The starting design, a 67-residue minibinder, was modelled against a putative restriction endonuclease domain-containing protein from Micromonosporaceae. None of the binders described here was made or assayed, so every structure and binding effect is a prediction.

Target sequence: MTSPARPGQGEAWTVDDLQDLPEDGQDYEIFDGSLLVSPHADVFHGAVANRLRRLLDRQAPPGLLVGQDIGVSAKRSSYFVPDLFVAREDALDQGGPALAPADVLLVVEVVSPGNAGRDLVLKRHEYGLAGIPRYWLVEPRKQTLTVLANAGGGYREAAVLSATDTLRTDQPFPLALPVGDIF

Starting design: EVKFLGPRSFKEGLPYIIGPPQSKDPEILKAYKEYVEKNREFLEKLLKKYEEKGKESLAESLRKMLS

The binder laid a short strand along the target's Leu35 to Val37, pairing backbones through its own Tyr16 and Ile18. Its N-terminal loop rested on target Phe31 and Arg118, while its second helix covered target Trp13, Leu21 and Pro22. Each new design was compared with the parent, the best design up to that point.

The first design changed binder Ile18 to Asn. The isoleucine had paired its backbone with target Leu35 and packed against Val37. Predicted binding was reduced, and no reliable pose emerged. Asparagine can form the same backbone bonds, so the likely cause was a polar amide where a branched hydrocarbon had covered a nonpolar surface. The parent was retained.

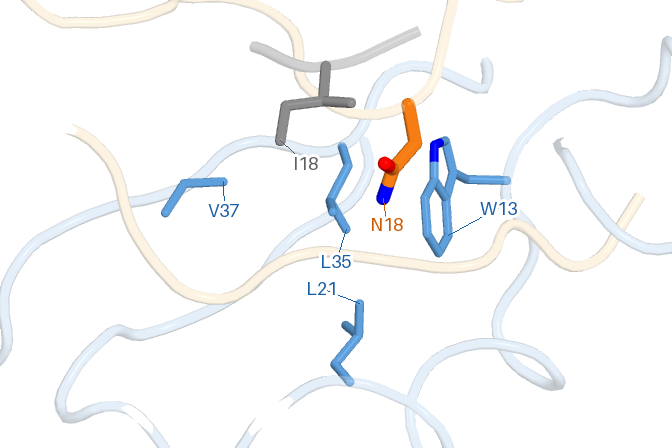
Ile18 to Asn, overlaid on the parent's pose near target Leu35 and Val37, with the old side chain gray, the new one orange and target residues blue. The close-ups each come from a single predicted structure, whose polar contacts are dashed; some don't hold up in repeat predictions, and the text doesn't count them.

The next design combined Leu5 to Ile with Ile17 to Glu. The loop leucine had leaned on target Arg118, and the strand isoleucine on Ser34 and Leu36. The pair ranked lower and was dropped, with no dependable placement on the target. A carboxylate beside Leu36 was a plausible cause, although the altered branching at position 5 may also have mattered.

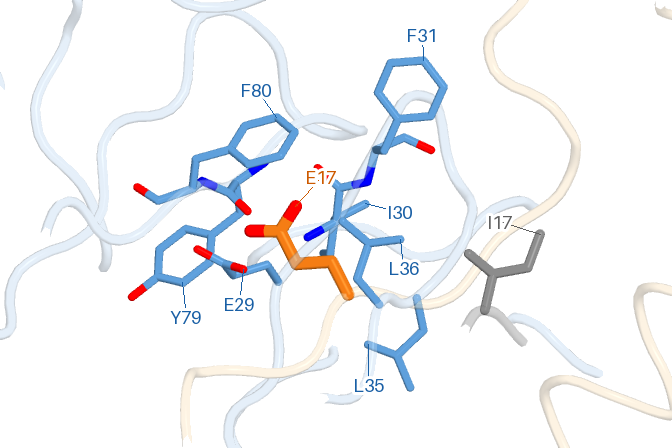
Ile17 to Glu, overlaid on the parent's pose near target Phe31, Leu35 and Leu36.

Binder Phe4, whose ring lay against target Phe31, was then changed to Tyr. Computed binding went down, the pose became uncertain, and the phenylalanine stayed. Tyrosine adds only a hydroxyl, which suggested that this site had little room, or no hydrogen-bond partner, for a polar tip on the ring.

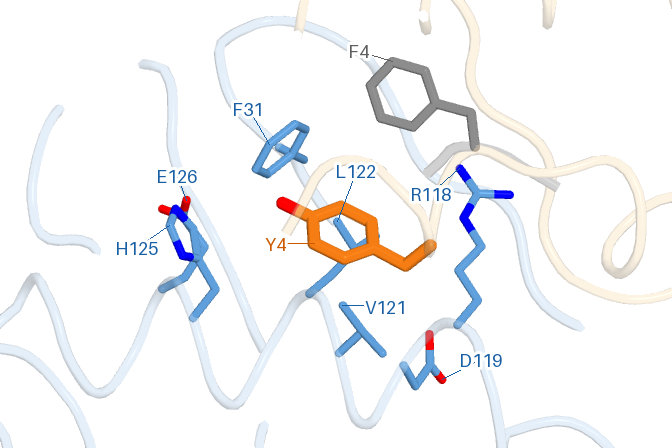
Phe4 to Tyr, overlaid on the parent's pose near target Phe31, Leu122 and His125.

Another design replaced Pro21 with Ala in the loop after the strand, where the proline had only grazed target Ser34. This was predicted to diminish binding and was not kept. The complex could not be modelled with confidence. So light a contact hardly explained the loss; the proline's ring may instead have held the loop in shape.

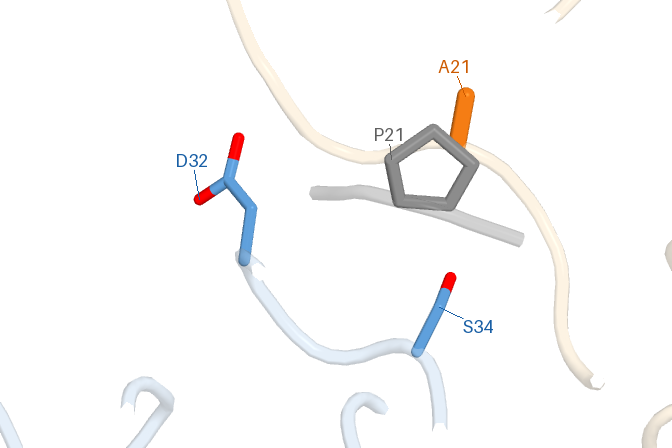
Pro21 to Ala beside target Asp32 and Ser34.

Leu14 to Ser altered a loop residue that had packed against target Asn115. Predicted binding was improved, and this design became the parent. The serine only brushed target Val37, Pro39 and Gly114, while the neighboring binder Pro15 took up contact with Asn115. A small polar side chain may have suited this largely polar target loop and let the proline settle closer.

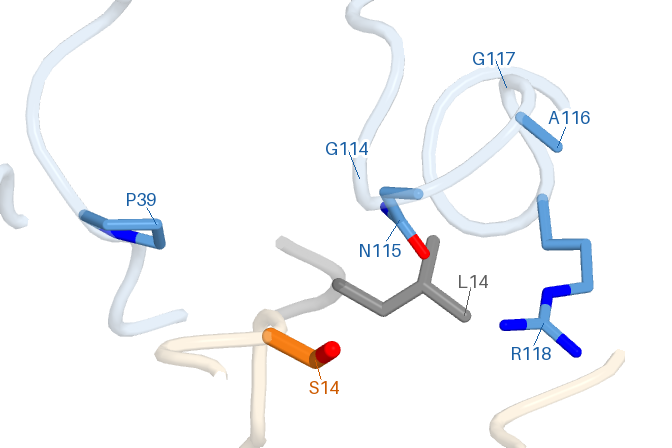
Leu14 to Ser near target Pro39, Gly114 and Asn115.

Val2 to Ile was next paired with Lys55 to Glu. The valine had scarcely reached target Leu122, and the lysine had packed on Pro22 and formed a salt bridge with Asp24. The design ranked higher, and both replacements were carried forward. Ile2 now packed against Leu122, while Glu55 kept the Pro22 contact without the salt bridge. The longer nonpolar side chain at position 2 offered a reasonable explanation, but neither replacement was examined alone.

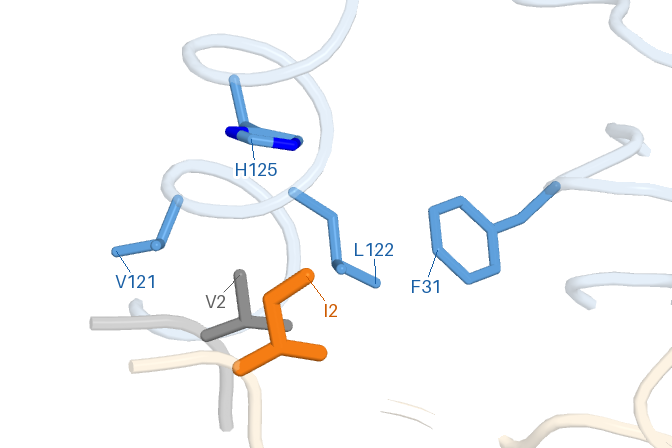
Val2 to Ile near target Val121, Leu122 and His125.

A further design changed Gln22 to Arg and Glu60 to Leu. The glutamine had rested on target Ala12 and Asp32, and the helical glutamate on Gly8 and Gln9. Predicted binding was essentially unchanged, so the parent stood. Arg22 preserved both contacts and added a backbone hydrogen bond with Asp32, whereas Leu60 retained only Gly8. Either both positions were tolerant or their effects cancelled.

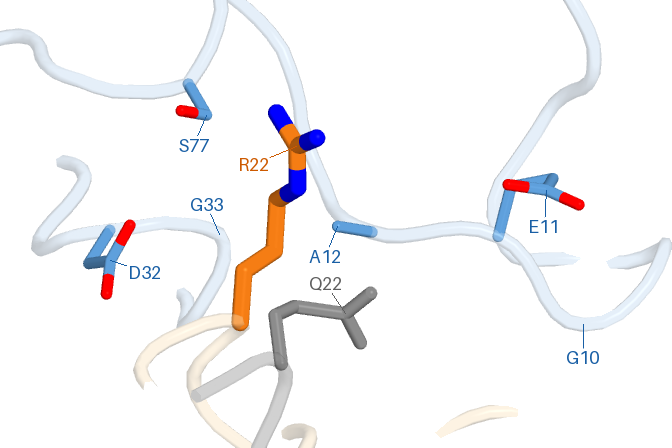
Gln22 to Arg near target Ala12, Asp32 and Ser77.

Four replacements were then made together: Lys3 to Glu, Phe4 to Gly, Pro15 to Arg and Lys64 to Met. Lys3 had made no persistent contact, Phe4 had packed on target Phe31 and Leu122, Pro15 had skimmed residues including Ser38 and Arg118, and Lys64 had lain on Gln9 and Gly10. Predicted binding was much weaker, no credible pose remained, and the set was discarded. Removing the Phe4 ring probably emptied a hydrophobic site, and Arg15 may have been repelled by target Arg118, but the effects could not be separated.

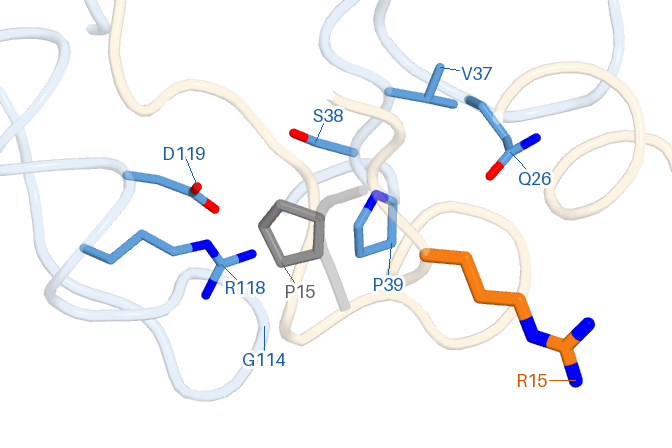
Pro15 to Arg, overlaid on the parent's pose near target Ser38, Arg118 and Asp119.

In the second helix, Ser57 was changed to Val. The serine had made glancing contact with target Arg6, Pro7, Gly8 and Trp13. The design ranked about level with the parent and was not adopted. Valine packed against Pro7 and Trp13, and the backbone of binder Ile18 gained a hydrogen bond to Trp13. These additions were apparently too modest to matter, or were offset by valine's poor fit to a helix.

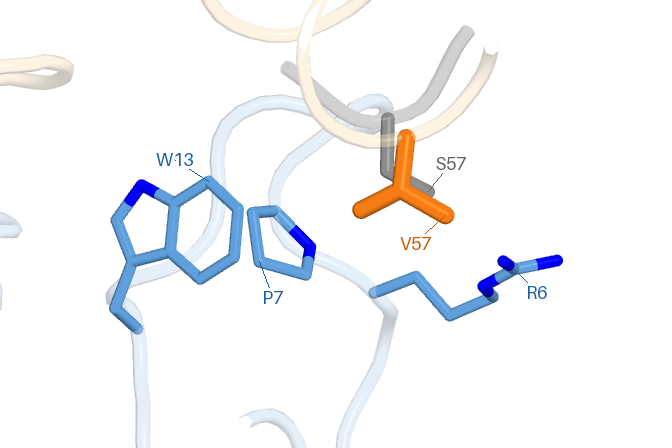
Ser57 to Val beside target Arg6, Pro7 and Trp13.

The following design carried Leu5 to Phe, Ile18 to Thr, Tyr32 to Asp and Lys64 to Tyr. In the parent, Leu5 had touched target Arg118, Ile18 had engaged Leu35 and Val37, Tyr32 in the first helix had packed on and hydrogen-bonded to Ser34, and Lys64 had met Gln9 and Gly10. Computed binding went down sharply, leaving no trustworthy pose, and none of these was kept. Threonine, like asparagine earlier, made position 18 more polar, though the other replacements could also have contributed.

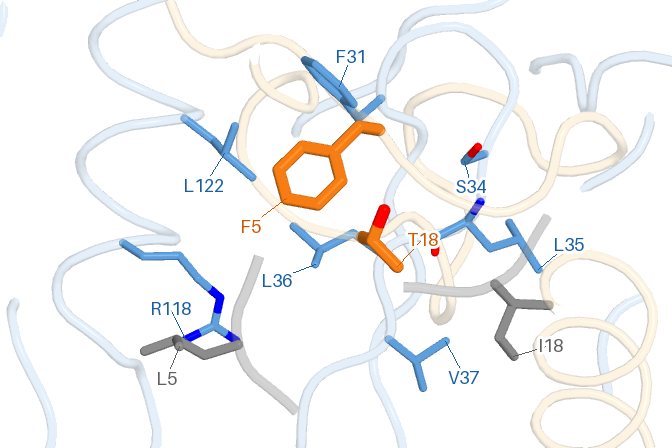
Ile18 to Thr and Leu5 to Phe, overlaid on the parent's pose near target Leu35, Val37 and Arg118.

Lys11 to Glu reversed the charge of a loop residue that had no lasting contact with the target. The replacement was predicted to boost binding and entered the parent. Glu11 also stayed clear of the target. The backbone hydrogen bond from binder Ile18 to target Trp13 appeared again, but it had brought no gain alongside Val57. The contacts therefore left this result unexplained, and an effect on loop shape was only a possibility.

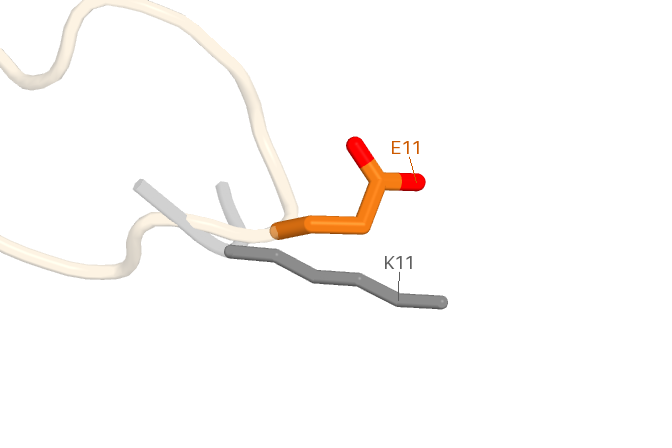
Lys11 to Glu, with no target residue near enough to be drawn.

Tyr16 to Phe, Pro21 to Arg, Glu55 to Asp and Leu58 to Met were introduced as a group. Tyr16 had paired with and packed on target Val37, Pro21 had touched Asp32, Glu55 had touched Pro22, and Leu58 had sat against Trp13, Leu21 and Pro22. The design ranked far lower and was set aside, its position on the target unresolved. Losing Pro21 was a likely contributor, given the alanine result, and a flexible methionine may have filled the Leu58 site less well.

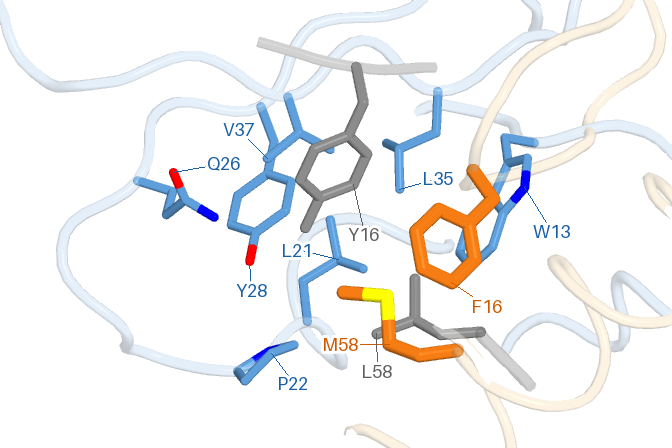
Tyr16 to Phe and Leu58 to Met, overlaid on the parent's pose near target Trp13, Leu21 and Val37.

Another design brought together Ile2 to Pro, Phe4 to Tyr, Pro21 to Ser and Ser23 to Asp. Ile2 had packed on target Leu122 and His125, and Phe4 on Phe31 and Leu122. Pro21 had rested on Asp32, to which the Ser23 backbone was hydrogen-bonded. Predicted binding was greatly reduced, no convincing pose was found, and the parent remained. Tyr4 and the loss of Pro21 had each been unfavorable alone, and Asp23 would have added a like charge near target Asp32.

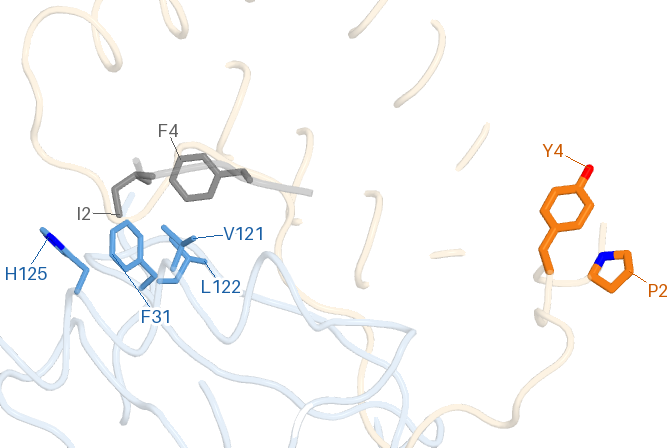
Phe4 to Tyr and Ile2 to Pro, overlaid on the parent's pose near target Phe31, Leu122 and His125.

The next group comprised Glu1 to Ser, Tyr16 to Phe, Ser57 to Leu and Glu60 to Asp. Glu1 had lightly touched target Val121, Tyr16 had paired with and packed on Val37, Ser57 had grazed Pro7 and Trp13, and Glu60 had rested on Gly8. Predicted binding was stronger, and all four passed into the parent. Ser1, Phe16 and Asp60 kept their predecessors' contacts, while Leu57 packed against Arg6, Pro7 and Trp13. Leucine reaches farther than valine and suits a helix better, which may explain the gain, although its share was not isolated. Phe16 was evidently tolerated here, so it was unlikely to have driven the earlier loss.

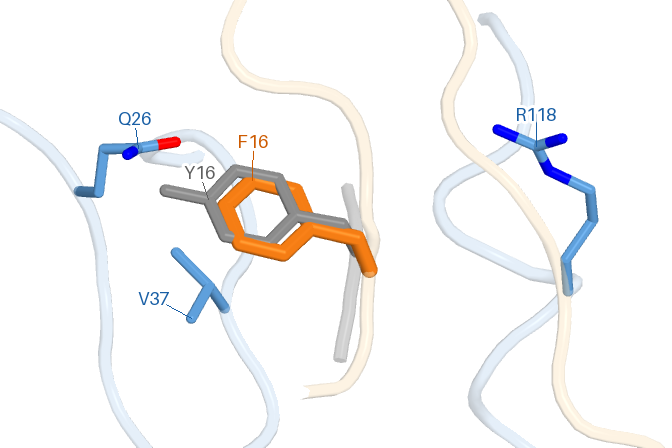
Tyr16 to Phe near target Gln26, Val37 and Arg118.

Binder Gln22 was then changed to Phe. By this stage the glutamine packed on target Ala12 and Asp32, made backbone hydrogen bonds with Asp32, and hydrogen-bonded to Ser77. Computed binding went down, and the glutamine was kept. Phe22 retained the Ala12 contact and backbone pairing with Asp32 but lost the rest. Binder Ser23 gained a hydrogen bond to Asp32, and Lys64 lost contact with Gln9. The site appeared to prefer a flexible polar side chain, consistent with its earlier tolerance of arginine.

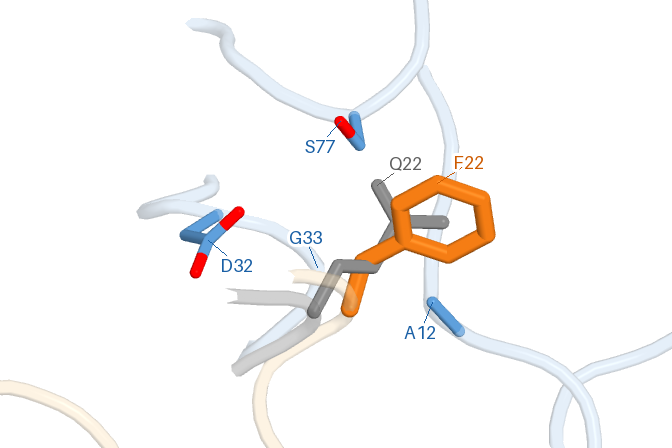
Gln22 to Phe near target Ala12, Asp32 and Ser77.

The best design overall thus carried Glu1 to Ser, Val2 to Ile, Lys11 to Glu, Leu14 to Ser, Tyr16 to Phe, Lys55 to Glu, Ser57 to Leu and Glu60 to Asp. It ranked far higher than the start in predicted binding, and its interface was modelled with confidence.

Final design: SIKFLGPRSFEEGSPFIIGPPQSKDPEILKAYKEYVEKNREFLEKLLKKYEEKGEELLADSLRKMLS

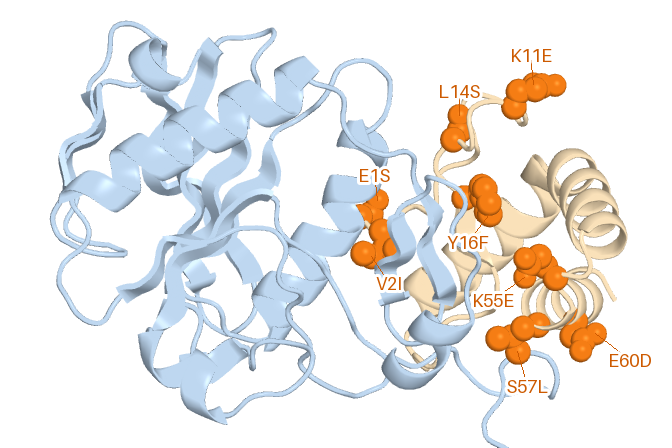
The whole final complex, with the target pale blue, the binder pale orange and side chains that differ from the start as orange spheres.

For this target, the predictions favored a nonpolar binder strand at positions 16 to 18, aromatic at 16 and isoleucine at 17 and 18, paired with target Leu35 to Val37. They favored Phe4 against target Phe31 and Leu122, with Ile2 and Leu5 alongside, and leucines at 57 and 58 against target Trp13, although support for the flanking residues and helix leucines came from combined replacements. Near target Asp32, the preferred loop had proline at 21 and a polar side chain at 22. Serine at 14 and glutamate at 11 were also favored, despite little or no direct contact. The changes to avoid were polar side chains at 18 and probably 17, a hydroxyl on the Phe4 ring or the ring's removal, loss of Pro21, and phenylalanine at 22.